Sequence edits in a minibinder designed against ribonuclease P protein

The target is the protein component of ribonuclease P from Streptomyces bikiniensis.

Target sequence: MLPTENRLRRREDFATAVRRGRRAGRPLLVVHLRSGATDPHAPGESAPPTRAGFVVSKAVGGAVVRNQVKRRLRHLVCDRLSALPPGSLVVVRALPGAGDADHAQLARDLDAALQRLLGGGTR

Starting binder sequence: DEEEEFEALIEEVDRLSDEDFELFREFLRRFEERRGEEVVARIVEAMFGEESLEELDEEIAREFRRELRRFLRRLRRLRAQ

Predicted structure:
């Protein structure tokens, strides 16, 4: 679903996205985005892939509901990876209400957050 | 009970405006000056990730919950003007 190279696994990267990235809060979710990892690459190598992490607030519901929400968010972000700047760190945190939301509601909030975070990126 | 209180505090932080979240980042920085980077990294994972404060020293976790409650109370007063 989400490829292994696009999974945010490092504690430091998670902390960087949350503490030093940009935040866009929506009713159903919050997105933290740290764009533009700048580590040098060997000549001829591609930029590192965007890495995304997903967390679901415990207030959303029990484990089954939270895993369903997490899976839905992974799918939504996977479909949008090409829209994110190369080397980005993304953390998506689902809020209460996400467990009762349908796919379109989650997609709208995710897109609104990303539009806010990326639409102003040329400034 | 303490876990439920912490979850409620997390929900308040989750609902902060993006501007007020910057004040929360400063609160974390001040806590980091007293308790160190590794402590705050674990707190961030407990608040915004999949870890819990139970993996942190209990006295420090209790201190953080107390300080966070004070911060949020002060922030509410500021916004009420």
């Amino acid at each position: 679903m989400l490829p292994t190279e696009n999974r945010l696994r490092r504690r430091e990267d998670f902390a960087t996205a949350v503490r030093r990235g940009r935040r866009a809060g929506r009713p159903l979710l919050v997105v933290h985005l740290r764009s533009g990892a700048t580590d040098p690459h060997a000549p001829g190598e591609s930029a590192p892939p965007t890495r995304a992490g997903f967390v679901v607030s415990k207030a959303v519901g029990g484990a089954v509901v939270r895993n369903q929400v997490k899976r839905r968010l992974r799918h939504l972000v996977c479909d949008r990876l090409s829209a994110l700047p190369p080397g980005s760190l993304v953390v998506v945190r689902a809020l209460p209400g996400a467990g009762d939301a349908d796919h379109a509601q989650l997609a709208r909030d995710l897109d609104a957050a990303l539009q806010r975070l990326l639409g102003g990126g040329t400034r | 009970d303490e876990e439920e209180e912490f979850e409620a505090l997390i929900e308040e932080v989750d609902r902060l405006s993006d501007e007020d979240f910057e004040l929360f980042r400063e609160f974390l920085r001040r806590f980091e000056e007293r308790r160190g980077e590794e402590v705050v990294a674990r707190i961030v994972e407990a608040m915004f990730g999949e870890e819990s404060l139970e993996e942190l020293d209990e006295e420090i976790a209790r201190e953080f919950r107390r300080e966070l409650r004070r911060f949020l109370r002060r922030l509410r007063r500021l916004r009420a003007q």

Every structure and binding outcome described here is a computational prediction, not a measurement.

Trial 1 introduces Glu11Arg in the binder's first helix. The variant is predicted to bind better and becomes the current lead. Both side chains rest against target Ala59, so the contacts do not explain the gain. An altered charge balance along this acidic helix may contribute.

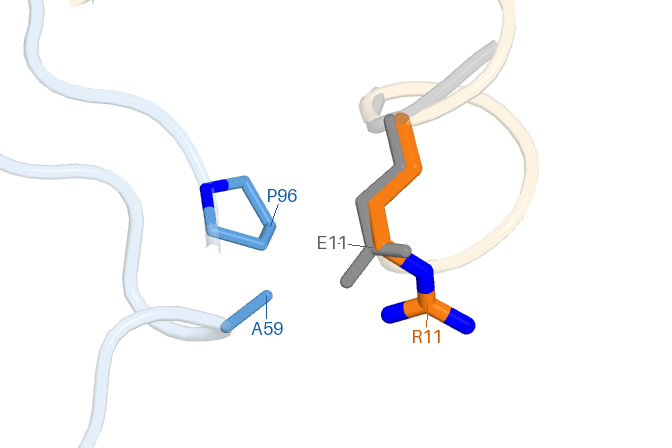
Binder edit Glu11Arg, with the old side chain in gray, the new one in orange, and target Ala59 and Pro96 in blue. These views use one predicted model apiece and draw its polar contacts as dashes; the discussion ignores those that don't recur across predictions.

In trial 2, Val40Asp in the third helix makes predicted binding far weaker and is not kept. Aspartate retains valine's contact with target Arg19 and adds a salt bridge to it, but elsewhere the bridge from binder Glu7 to target Lys58 and the contact from binder Arg11 to target Ala59 disappear. The new ion pair may not repay the cost of partly removing a carboxylate from water.

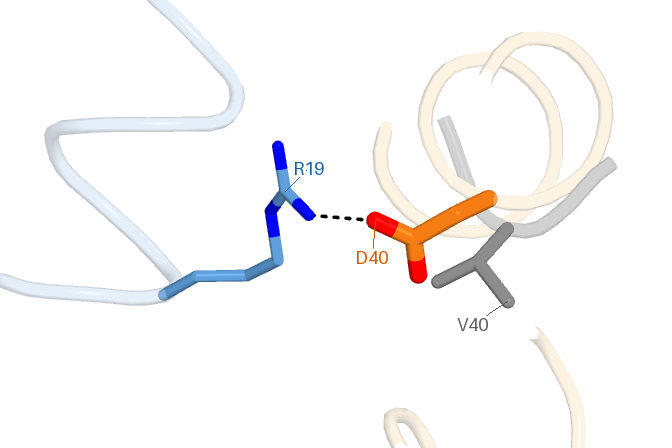
Binder edit Val40Asp with target Arg19.

Trial 3 tests Glu45Val in the third helix, which is predicted to be neutral and leaves the current lead unchanged. Valine gives up a salt bridge to target Arg11 but still lies against that residue and target Phe14. Neighboring binder residues gain contacts with target Arg11 and Ala15, while binder Arg15 loses its contacts with target Pro27, Leu95 and Pro96. These changes may roughly cancel.

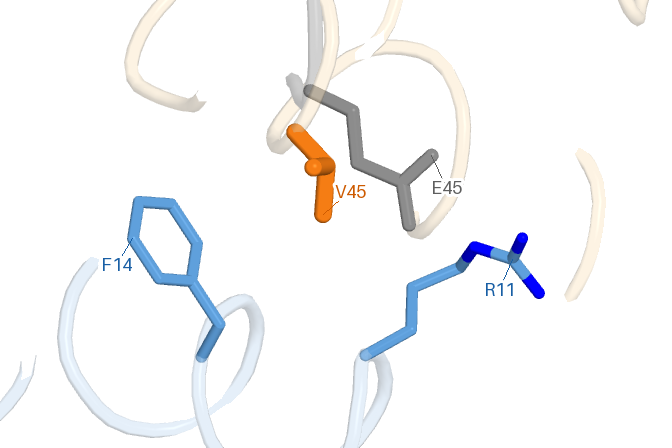
Binder edit Glu45Val with target Arg11 and Phe14.

Trial 4 combines Ile10Val in the first helix with Ala41Glu in the third. Computed binding goes up slightly, and both edits are carried forward. Position 10 only grazes target Arg93 before and after, whereas Glu41 brushes target Glu12 and Ala15 where alanine made no consistent contact. These marginal contacts do not reveal which edit helps.

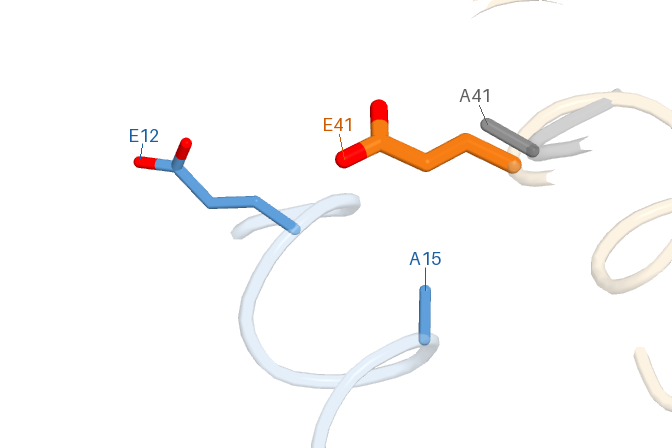
Binder edit Ala41Glu with target Glu12 and Ala15.

Trial 5 makes Val40Ala and Phe48Tyr, both in the third helix. The variant is predicted to bind worse and is set aside. The shorter alanine scarcely reaches target Arg19. Tyrosine still sits against target Phe14, Val18 and Arg93, but the backbone hydrogen bonds from binder residues 47 and 48 to that arginine are lost, as is the salt bridge from binder Glu50 to target Lys70. Either reduced packing or the added hydroxyl could be responsible.

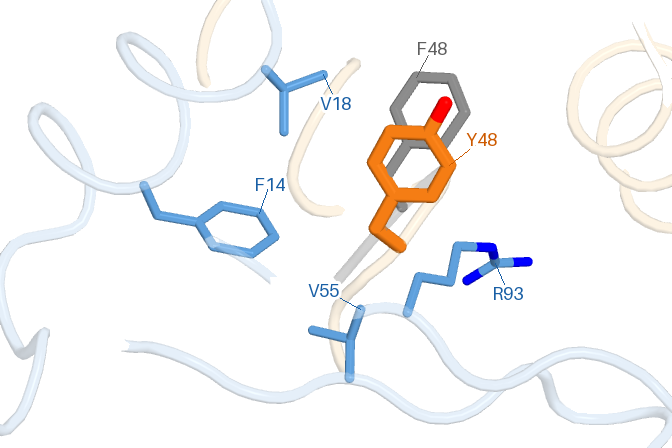
Binder edit Phe48Tyr with target Phe14, Val18, Val55 and Arg93.

Trial 6 pairs Asp14Tyr in the first helix with Leu16Tyr in the following loop. The pair is strongly disfavored by the calculation and is dropped. In the current lead, both positions form backbone hydrogen bonds with target Arg23, and Asp14 also contacts target Leu95 and forms a salt bridge with target Arg93. The variant cannot be placed reliably on the target, so its contacts are unknown. Lost charge and added bulk are both plausible causes.

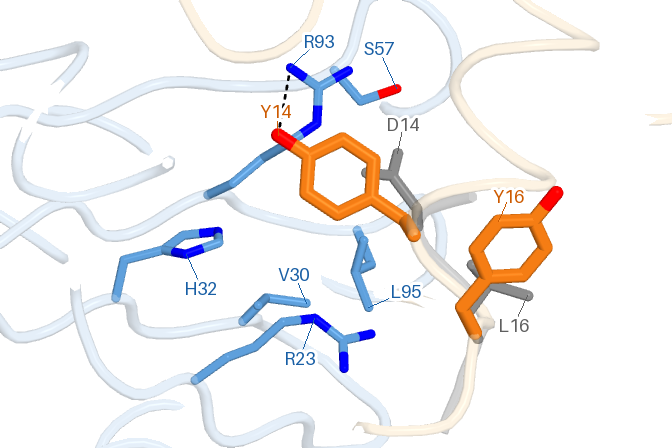
Binder edits Asp14Tyr and Leu16Tyr with target Arg23, Val30, His32, Ser57, Arg93 and Leu95.

In trial 7, Glu32Gln in the second helix accompanies Val44Phe in the third. Computed binding goes down sharply, and neither is retained. Glutamine reduces a salt bridge with target Arg19 to a hydrogen bond. Binder Val44 nestles among target Phe14, Ala15, Val18 and Arg19, and phenylalanine loses the Phe14 contact despite being larger. The ring may fit this patch poorly, although its effect cannot be separated from the lost charge.

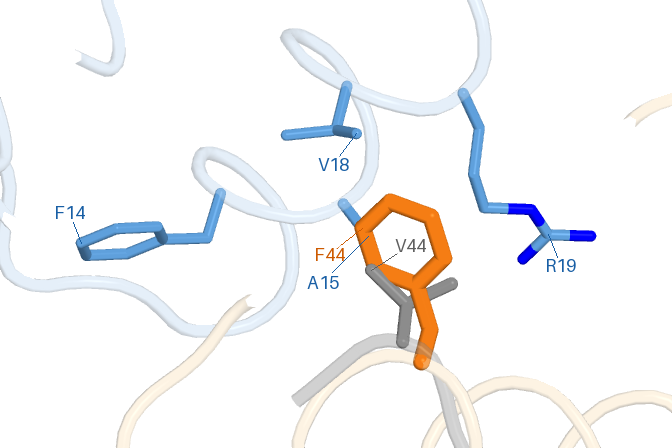
Binder edit Val44Phe with target Phe14, Ala15, Val18 and Arg19.

Trial 8 introduces Leu9Met in the first helix. The edit is predicted to be beneficial and joins the current lead. Neither residue makes a consistent target contact, so the effect is presumably indirect. Elsewhere, binder Arg15 recovers a hydrogen bond to the backbone of target Pro96 that was lost in trial 4, and binder Glu41 settles against target Ala15.

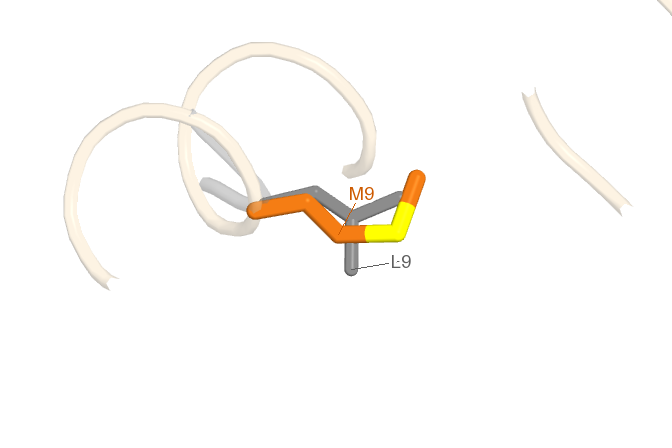
Binder edit Leu9Met, with no target residue near enough to be drawn.

Trial 9 combines Val44Ser and Glu45Lys in the third helix. Predicted binding is much weaker, and the current lead stands. Serine keeps only faint contact with target Phe14 and Arg19 in the patch that valine covered. Lysine still touches target Arg11 and Phe14 but puts a positive charge beside the arginine. Lost nonpolar packing and charge repulsion may both contribute, despite new salt bridges from binder Glu38 and Glu41 to target Arg11.

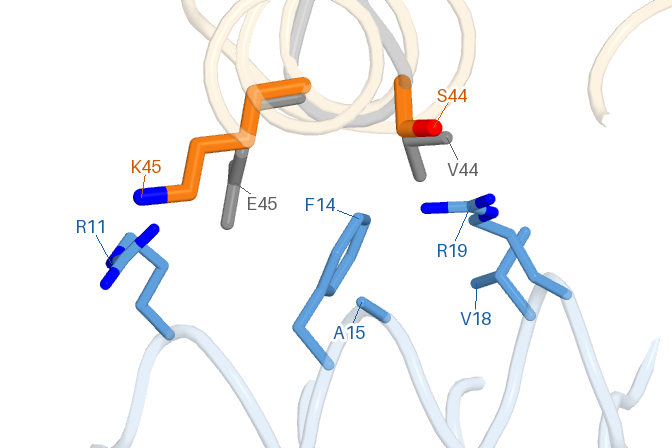
Binder edits Val44Ser and Glu45Lys with target Arg11, Phe14, Ala15, Val18 and Arg19.

Trial 10 tests Asp18Val in the second helix, which is predicted to be deleterious and is not adopted. The aspartate forms salt bridges with target Arg23 and Arg116, lies against target Ala24 and accepts a hydrogen bond from the backbone of target Gly25. Valine merely skims target Arg23. Losing the carboxylate's polar network probably accounts for the decline.

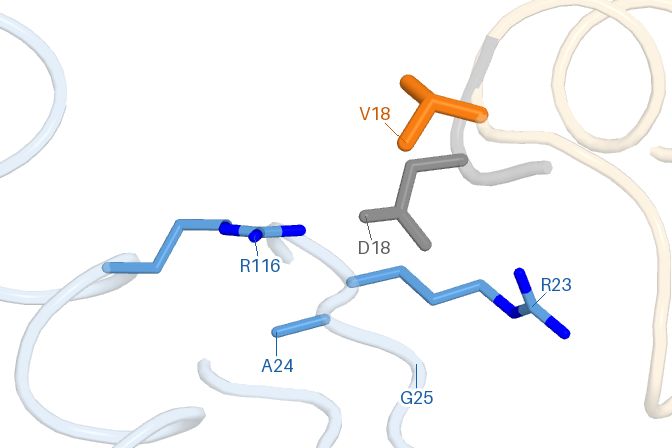
Binder edit Asp18Val with target Arg23, Ala24, Gly25 and Arg116.

Trial 11 pairs Glu45Leu in the third helix with Glu55Asp in the following loop. The pair is slightly favored by the calculation and enters the current lead. Leucine preserves the contacts with target Arg11 and Phe14, while binder Glu41 trades its contact with target Ala15 for a salt bridge to that arginine. Position 55 has no persistent target contact in either form. As in trial 3, position 45 tolerates a nonpolar side chain, but neither edit can be credited alone.

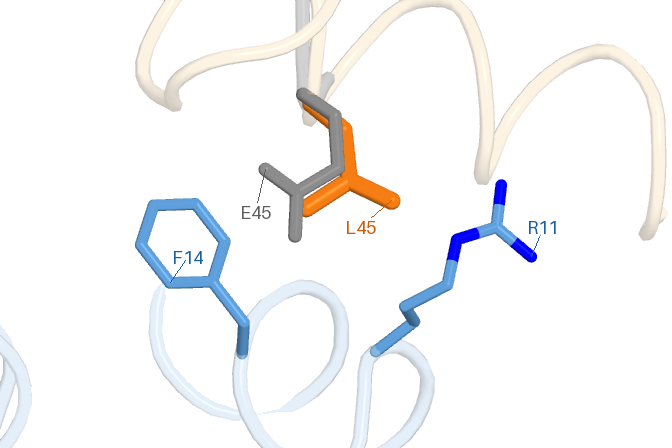
Binder edit Glu45Leu with target Arg11 and Phe14.

In trial 12, Val40Leu in the third helix leaves computed binding essentially unchanged and is not carried forward. Leucine rests against target Arg19 as valine does, although binder Arg11 loses its contact with target Ala59 and binder Met47 its backbone hydrogen bond to target Arg93. Together with trials 2 and 5, this suggests that position 40 suits a nonpolar side chain large enough to reach target Arg19.

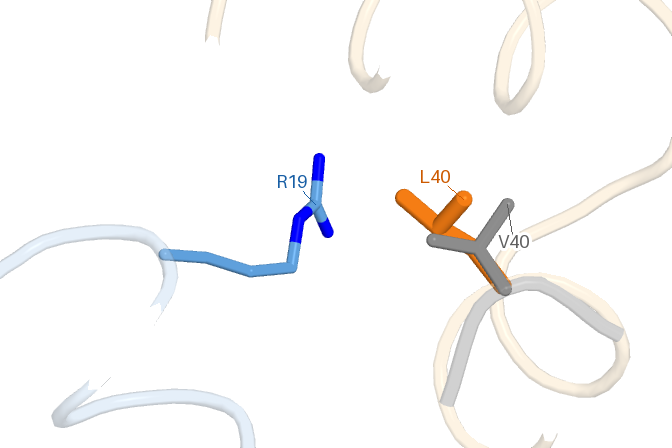
Binder edit Val40Leu with target Arg19.

Trial 13 makes Asp14Leu in the first helix and Leu45Glu in the third. The variant is predicted to bind far worse and is discarded. No dependable binding geometry emerges, so new contacts cannot be assessed. Earlier leads tolerated glutamate at position 45, which casts suspicion on position 14, where leucine cannot form the salt bridge with target Arg93.

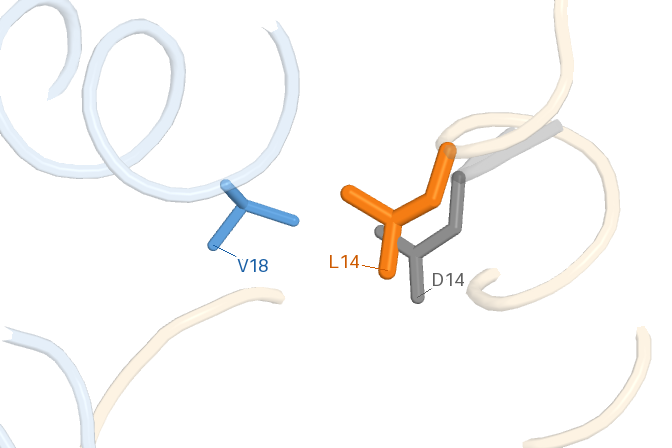
Binder edit Asp14Leu with target Val18, with the old binder superimposed on the new pose.

Trial 14 introduces Asp14Glu alone. Predicted binding is far weaker, and the current lead is retained. Glutamate reproduces aspartate's contacts with target Arg23, Arg93 and Leu95, including the salt bridge. However, binder Val13 loses its backbone hydrogen bond with target Arg23, and binder Arg15 loses its contacts with target Pro27 and Leu95. The extra methylene may displace these neighbors, suggesting that length matters here as well as charge.

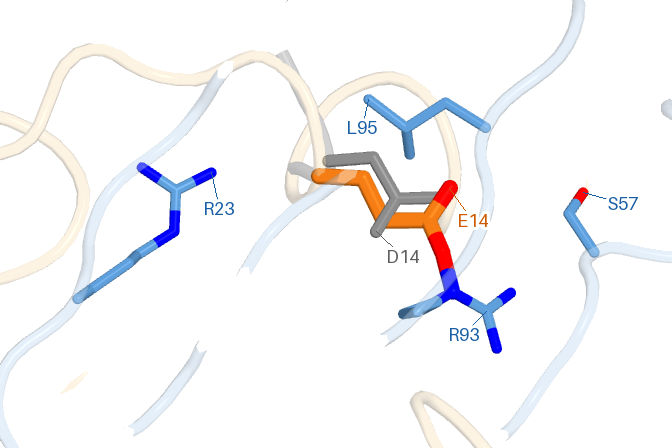
Binder edit Asp14Glu with target Arg23, Ser57, Arg93 and Leu95.

The best design overall comes from trial 11 and carries Leu9Met, Ile10Val, Glu11Arg, Ala41Glu, Glu45Leu and Glu55Asp. It is predicted to bind far better than the starting binder, and its interface is modelled with confidence.

Final binder sequence: DEEEEFEAMVREVDRLSDEDFELFREFLRRFEERRGEEVVERIVLAMFGEESLEDLDEEIAREFRRELRRFLRRLRRLRAQ

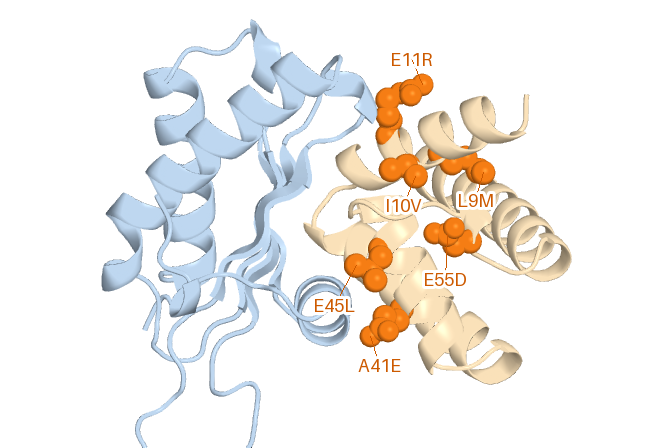
The whole final complex, with the target in pale blue, the binder in pale orange and side chains that differ from the start as orange spheres.

The predictions favor a binder that meets this target's arginines with precisely placed carboxylates: Asp14 against target Arg93, where even glutamate is disfavored, and Asp18 against target Arg23 and Arg116. They also appear to favor nonpolar side chains along the third helix, with valine or leucine at position 40 against target Arg19, and Val44 and Phe48 over target Phe14 and Val18, although those two positions were edited only alongside others. Binder position 45 accepts glutamate, valine or leucine, and binder Met9 and Arg11 are favored for less evident reasons. Changes to avoid, according to the predictions, include replacing Asp14, removing the charge at position 18 and placing aspartate at position 40, even though it gains a salt bridge. Paired edits argue more tentatively against a bulky or polar side chain at position 44 and a positive charge at position 45.